The target is a nucleotidyltransferase family protein from Lactobacillaceae. Its binding site spans helices, strands and loops, mixing acidic and basic side chains with aromatic ones. All structures and outcomes described here are computed, and none comes from a laboratory measurement.

Target sequence: MKEKSASEKIVKDIVQANQDLMCILKIIKNLELRQGTLTAGSIRNTVWQVLSNQGVALQTDIDLVFFDPLKSQEYDTLLERQLCKNHPEYNWQVKNEVYMHNYDFNDQAPFTSVTDAIAHFVETPTCIGAYLNQEENIALIAPYGTDDLVKFICRPVPTFMVDQAHISIFKNRVQRKNWLTRYPQLKVLL

Starting minibinder, 65 residues: SLQEKYGRDDGRTLEEKYIDLLKNYAHEGDFDQNELFEIFNLKDEESKEELKQLRRKYRRKRRFF

Structure prediction before any mutation:
């Protein structure tokens, strides 16, 4: 439990040092969403840019997820519009993960939490979330840990290893994102 | 390449191209805004703003990645 890796501290320190990510985390905290979490590409790319000694630029959408069965899907659109009006410097994408389990494939089990939804992204470096806790400190959500992210290992999550359709989605995504050119140290492991 | 499929003037509107992209490739994950600017070969701010509006209009058909 307290053996949370040195990689977790590295990720927290990188997020803490990034002015845009900290601003976004404060905005998310103030929304008081159930399990409101910054996730995915903005964290992954920032960590990779820093550890690669590259210029750090917020190049992705800002993926805000939450988990609230008491909110409709329409609430996502309303909240996204509000965020874009009030904070137009960021490209917000808002998803209540209650409704997102059948997006890629039919007959998937409903998610049980934001952590569960994050565990069902495509590859391990993207399975990362952050929020500010009650003490205003960074807390991470990392269902597969942070080692792959920090060590530049790109591994499909278990649910993307179940058949060739899922494996093909993973492979096509890595090619489309052009990660091996952008980060030459990245290793793709199946 | 996706830019070869979507970046040329082929008579489709940007909205038609965006819907077709989602239909055929959204299962490969979400597209970053900058990726879409490149895929659709968008150079001016008016067309970039149109894309931003289309992304909001069709957001329910995508999962985050």
């Amino acid at each position: 439990m307290k053996e949370k890796s040195a990689s977790e501290k590295i990720v927290k320190d990188i997020v803490q040092a990034n002015q845009d990510l900290m601003c976004i985390l404060k905005i998310i905290k103030n929304l008081e969403l159930r399990q409101g979490t910054l996730t995915a590409g903005s964290i992954r790319n920032t960590v990779w840019q820093v550890l690669s000694n590259q210029g750090v630029a917020l190049q992705t959408d800002i993926d805000l997820v939450f988990f609230d069965p008491l909110k409709s899907q329409e609430y996502d659109t309303l909240l996204e519009r509000q965020l874009c009006k009030n904070h137009p410097e960021y490209n917000w994408q808002v998803k209540n993960e209650v409704y997102m389990h059948n997006y890629d494939f039919n007959d998937q089990a409903p998610f049980t939490s934001v952590t569960d939804a994050i565990a069902h992204f495509v590859e391990t470096p993207t399975c990362i979330g952050a929020y500010l806790n009650q003490e205003e400190n960074i807390a991470l959500i990392a269902p597969y840990g942070t080692d792959d992210l920090v060590k530049f290992i790109c591994r499909p999550v278990p649910t993307f290893m179940v058949d060739q359709a899922h494996i093909s989605i993973f492979k096509n995504r890595v090619q489309r994102k052009n990660w091996l050119t952008r980060y030459p140290q990245l290793k793709v492991l199946l | 390449s996706l830019q070869e499929k979507y970046g040329r003037d082929d008579g489709r509107t940007l909205e038609e191209k965006y819907i077709d992209l989602l239909k055929n490739y959204a299962h490969e994950g979400d597209f970053d805004q900058n990726e879409l600017f490149e895929i659709f070969n968008l150079k001016d701010e008016e067309s970039k703003e149109e894309l931003k509006q289309l992304r909001r209009k069709y957001r329910r058909k995508r999962r985050f990645f």

The binder meets the site with the loop at its positions 28–32, the start of helix 3, the end of helix 4 and its C-terminal tail. Each variant is built on and compared with the reference, the best design so far, which at first is the starting sequence.

R62K changes a tail arginine that rests against target Y103 and hydrogen-bonds through its backbone to target K95, a nearby like charge. Predicted binding is about the same, so the reference stays. The lysine has no steady contact, suggesting that the arginine's contacts add little net benefit.

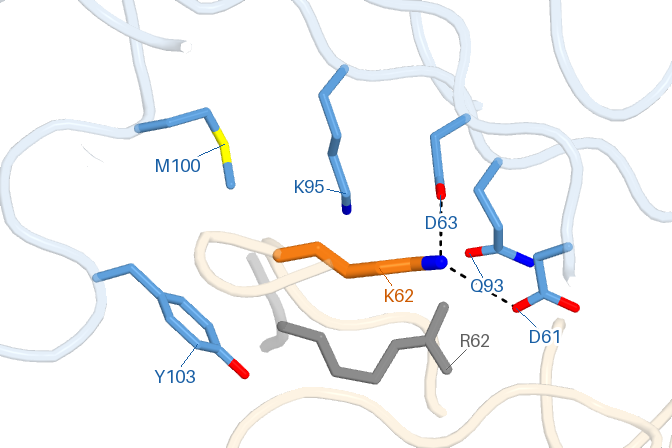
R62K, with the old side chain in gray, the new one in orange, and target residues including Q93, K95 and Y103 in blue. Each close-up shows one of several predicted models, with close polar atoms joined by dashes; the description keeps to bonds found in a majority of the models.

R62Q removes the charge from that same position beside target K95 and Y103. The predicted effect is neutral, and the mutation is not kept. Glutamine finds no lasting partner, and the binder shifts, parting its E28 from target N172 while its R63 bonds to the backbone of target Y103. Position 62 apparently does not need a positive charge.

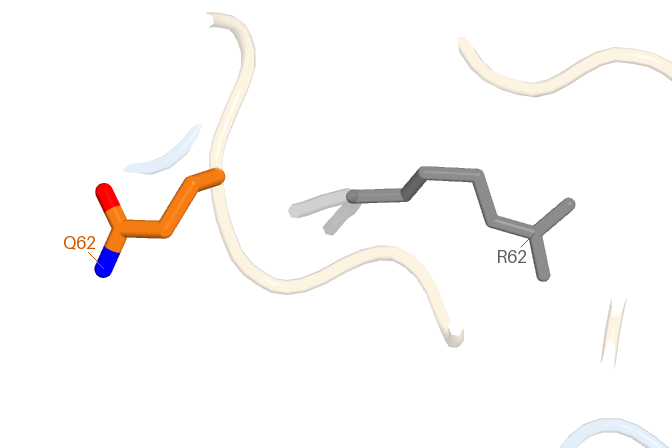
R62Q, with the old binder laid onto the new pose and no target residue near enough to draw.

R59Q replaces a tail arginine that lies against target D76, forms a salt bridge with target E80 and bonds to the backbone of target V94. Predicted binding hardly changes, and the reference stands. In a shifted pose, the glutamine hydrogen-bonds to target Q93 and binder D30 reaches target Y103, which may offset the lost salt bridge.

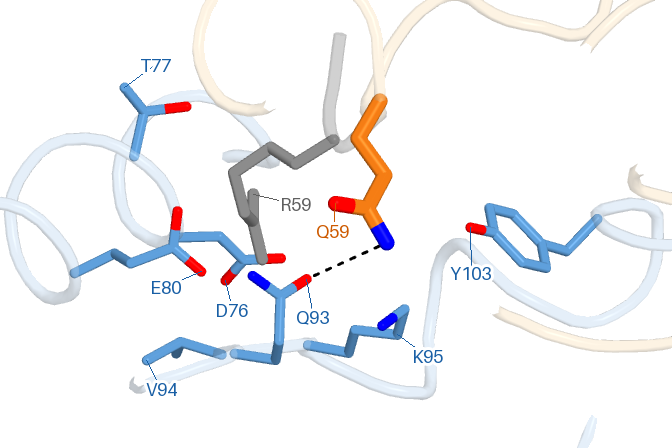
R59Q among target D76, E80, Q93 and V94.

Q53E+R63P alters a helix 4 glutamine with no steady contact and a tail arginine that leans on target F111. The result is a large predicted gain, and this variant becomes the reference. Binder P63 sits against target Y103 and makes a backbone hydrogen bond to target K95, while binder F64 settles onto target E97 and M100. Binder E53 has no stable partner in this model. Proline may stiffen the tail in a useful shape, but the two mutations' contributions cannot be separated.

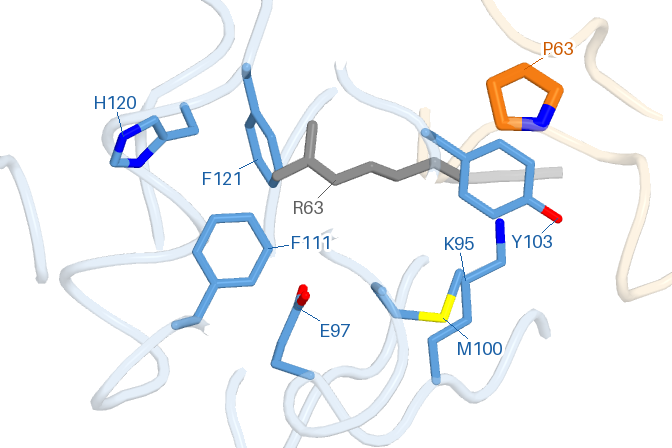
R63P near target K95, M100, Y103 and F111.

E28T+D30E changes two acidic loop residues: binder E28 hydrogen-bonds to target N172 and pairs with target R176, and binder D30 sits near the like-charged target D61. The variant is a far poorer predicted binder and is dropped. It cannot be placed reliably on the target, so contacts offer no explanation, and either mutation could be responsible.

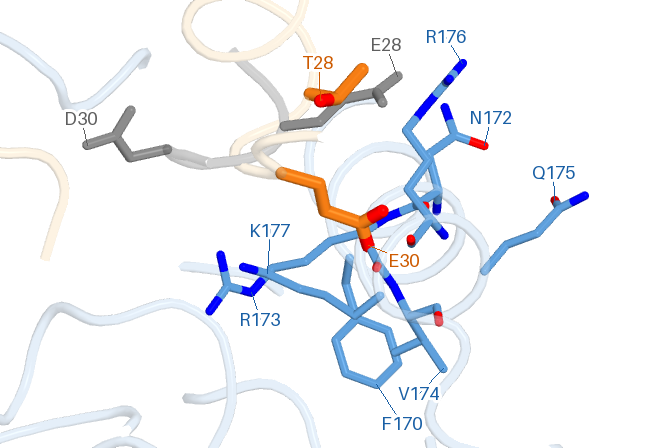
E28T+D30E laid onto the earlier design's pose, near target N172, R173, R176 and K177.

G29R puts a long, positive side chain on a loop glycine that only grazes target R173. The predicted effect is strongly negative, and glycine stays. No dependable bound arrangement emerges. Arginine may be crowded or repelled by target R173, R176 and K177, or the loop may need the backbone angles that glycine allows.

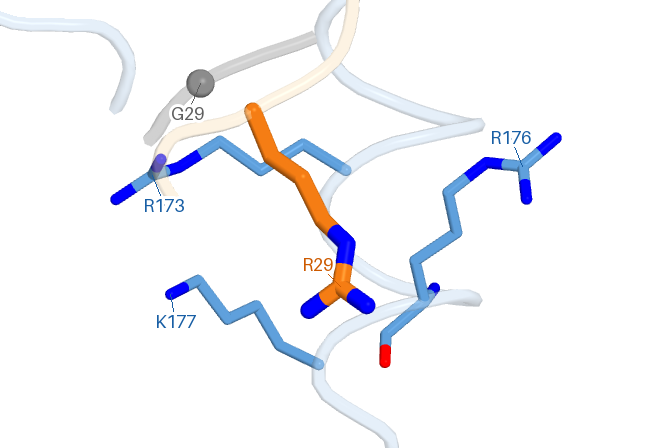
G29R laid onto the earlier design's pose, beside target R173, R176 and K177.

R60Y replaces a tail arginine whose only contact is a hydrogen bond from its backbone to target Y103. This is a better predicted binder and becomes the reference. The pose shifts, and the tyrosine nestles against target Q73, D76, Y99 and M100, hydrogen-bonding to the target's D76 side chain and N96 backbone. A ring with a polar tip seems to suit this partly polar, partly hydrophobic surface.

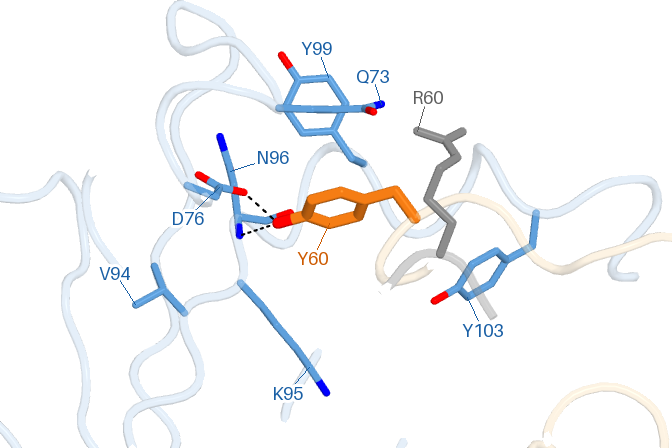
R60Y with target Q73, D76, N96, Y99 and Y103.

D32H+R62I changes binder D32, which lies against target T60 and D61 and bonds to the latter's backbone despite their like charges, and binder R62, which rests on target Y103. A large predicted loss follows, and neither mutation is kept. Histidine retains the packing but not the hydrogen bond, isoleucine only brushes target Y103, and binder N34 loses its bond to target Q59. The earlier tolerance at position 62 casts suspicion on D32H, though branched isoleucine could carry its own cost.

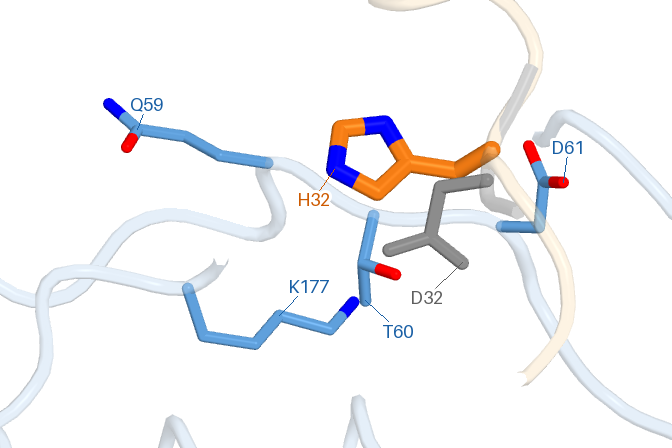
D32H beside target Q59, T60, D61 and K177.

F31E turns a loop phenylalanine lying against target R176 into an acid. Predicted binding is essentially unchanged, so the reference keeps phenylalanine. The glutamate forms salt bridges with target R176 and K177, but binder E35 loses its own bridge to R176. One favorable interaction is probably traded for another.

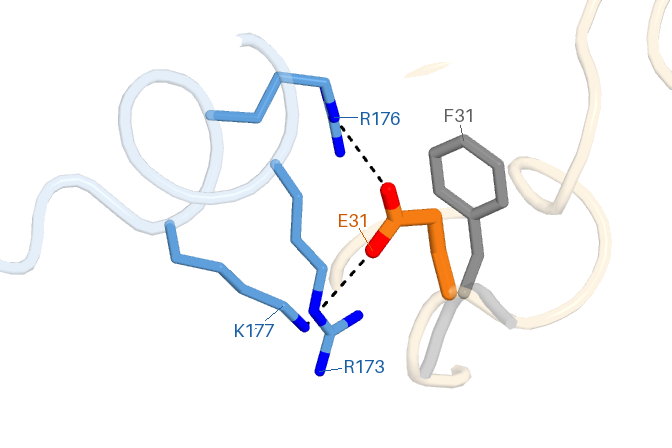
F31E with target R173, R176 and K177.

R56T shortens a helix 4 arginine that lies across target T77 and R81 and forms a salt bridge with target E80. The predicted effect is negative, and arginine is retained. Threonine reaches only target T77. The bridge and broader packing appear to outweigh any repulsion between the arginine and target R81.

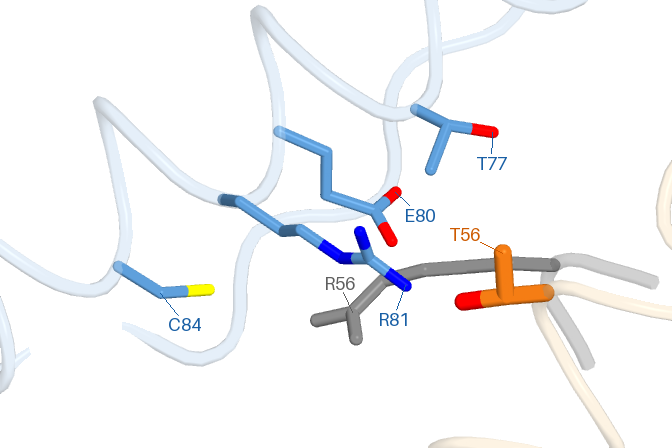
R56T facing target T77, E80, R81 and C84.

Y60E replaces the tyrosine that sits against target Q73, D76, Y99 and M100. The variant is a much poorer predicted binder and is set aside. Glutamate merely skims target Y103, and the tyrosine's packing and hydrogen bonds are gone. Losing the ring likely accounts for much of this, and repulsion from target D76 may add to it.

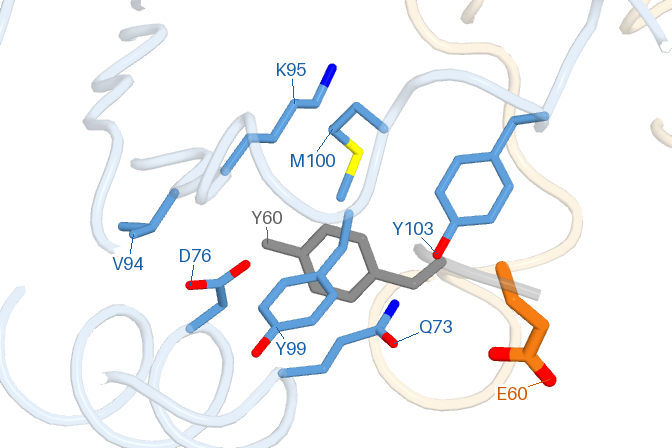
Y60E with target Q73, D76, Y99, M100 and Y103.

F64Y adds a hydroxyl to a tail phenylalanine that, in the current reference, makes only glancing contact with target D104. There is no appreciable predicted gain or loss, and the reference holds. Tyrosine lies more fully against target D104, but that contact seems to be worth little.

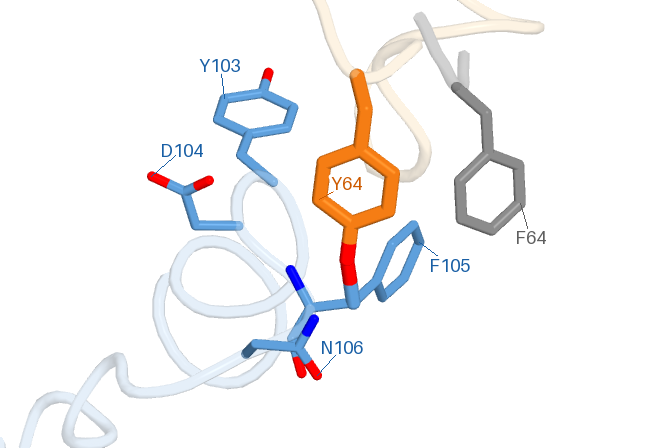
F64Y near target Y103, D104, F105 and N106.

D32P+R56K changes the loop aspartate bonded to the backbone of target D61 and the helix 4 arginine paired with target E80. The predicted loss is large, and both mutations are discarded. The binder has no reliable placement. Proline may distort the loop and lysine may not reproduce arginine's contacts, but neither is tested alone.

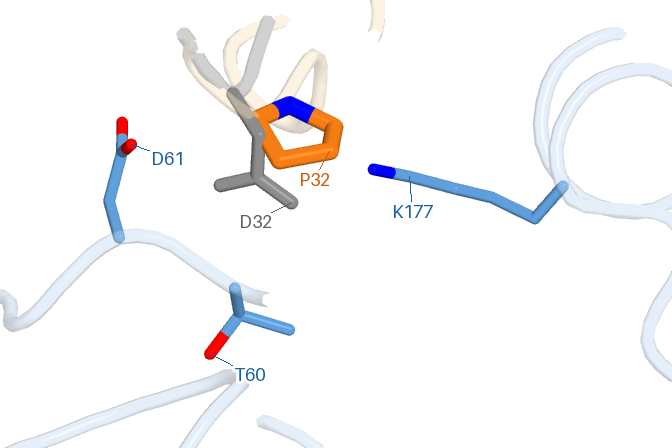
D32P laid onto the earlier design's pose, near target T60, D61 and K177.

N34S+E35L alters helix 3, where binder N34 bonds to the backbone of target Q59 and binder E35 forms salt bridges with target R176 and K177. This is a poorer predicted binder and is not carried forward. Serine scarcely reaches target Q59, and leucine has no steady contact. The missing polar interactions are the likely cause, with each mutation's share unknown.

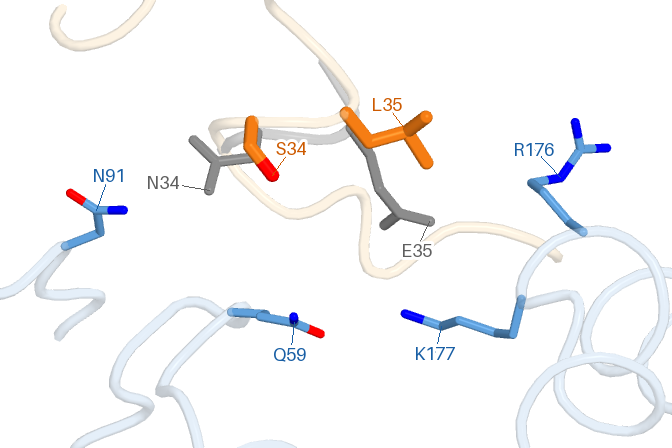
N34S+E35L with target Q59, N91, R176 and K177.

E53R reverses the charge of a helix 4 glutamate that, in the current reference, forms a salt bridge with target R81. The outcome is a predicted loss, so glutamate stays. The new arginine finds no partner, and binder R56 no longer rests on target R81. This suggests that an acid suits the position because it complements that target arginine.

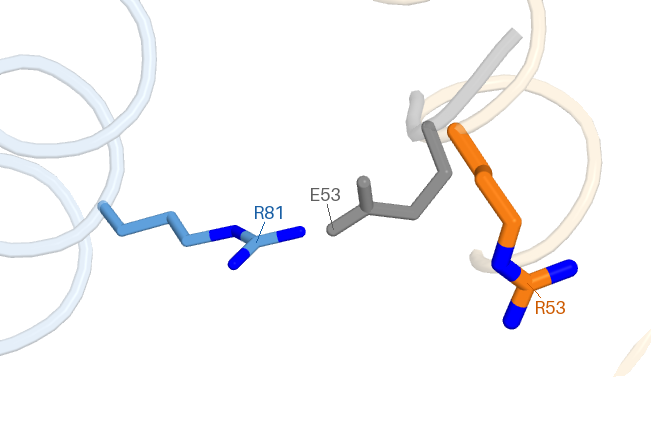
E53R opposite target R81.

D32L+E35L swaps two acids for hydrophobic residues, one beside target T60 and D61, the other paired with target R176 and K177. The predicted effect is sharply negative, and the reference is unchanged. No trustworthy pose is found. Leucine can supply neither side-chain hydrogen bonds nor salt bridges, which plausibly leaves this part of the binder unanchored.

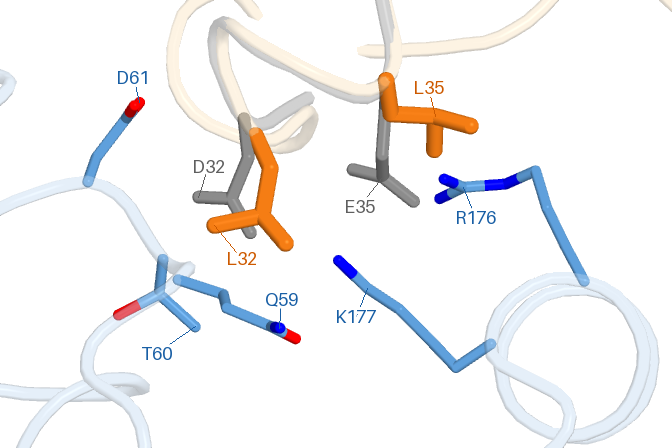
D32L+E35L laid onto the earlier design's pose, near target T60, D61, R176 and K177.

K61L replaces a tail lysine that has no steady contact with the target. It brings a predicted gain and becomes the reference. Leucine only brushes target Y103. Elsewhere, the backbones of binder G29 and D30 bond to target R176 and binder R62 bonds to target Q93, while binder E28 loses its salt bridge to target R176 and binder D32 its bond to target D61. Leucine's own contact does not explain the gain, so the effect may be indirect.

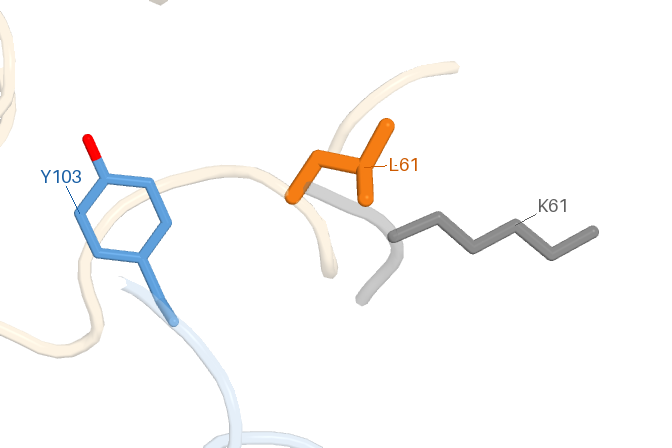
K61L beside target Y103.

The best design overall is this last variant, which carries Q53E+R60Y+K61L+R63P. It is a far better predicted binder than the start, with a confidently modelled interface.

Final sequence: SLQEKYGRDDGRTLEEKYIDLLKNYAHEGDFDQNELFEIFNLKDEESKEELKELRRKYRYLRPFF

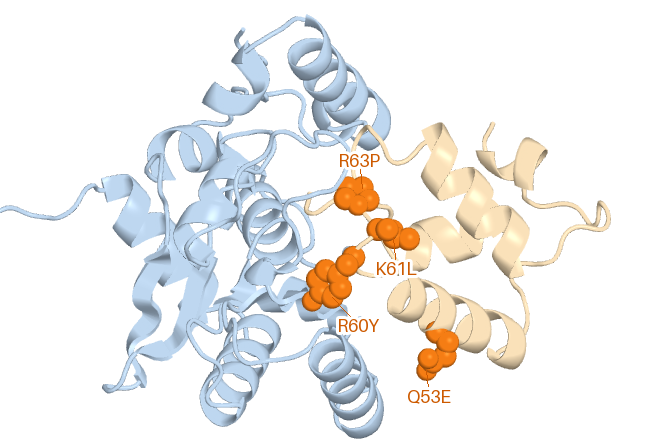
The whole final complex, with the target in pale blue, the binder in pale orange and the side chains that differ from the start as orange spheres.

Against this target, the predictions favor a tail with tyrosine at binder position 60, packing and hydrogen-bonding among target Q73, D76, N96, Y99 and M100. They also favor leucine over lysine at binder 61, and proline at 63, against target Y103, although proline is tested only together with Q53E. In the final model, binder F64 and F65 cover a largely hydrophobic patch that includes target M100, F111, F121 and F160. Along helix 4 the preference is for complementary charges: an acid at binder 53 for target R81, and a long, basic side chain at binder 56 for target E80.

In the binder's loop and helix 3, the predictions favor glycine at 29 and the original polar residues E28, D30, D32, N34 and E35, which lie toward target Q59–D61 and N172–K177. The evidence for those polar residues comes only from paired mutations. The binder is more forgiving elsewhere, accepting glutamate at 31, glutamine at 59, lysine or glutamine at 62 and tyrosine at 64 with little predicted change. The binder changes to avoid are arginine at 29 or 53, a short side chain such as threonine at 56, an acid at 60, and combinations that strip the acids from 32 or 35.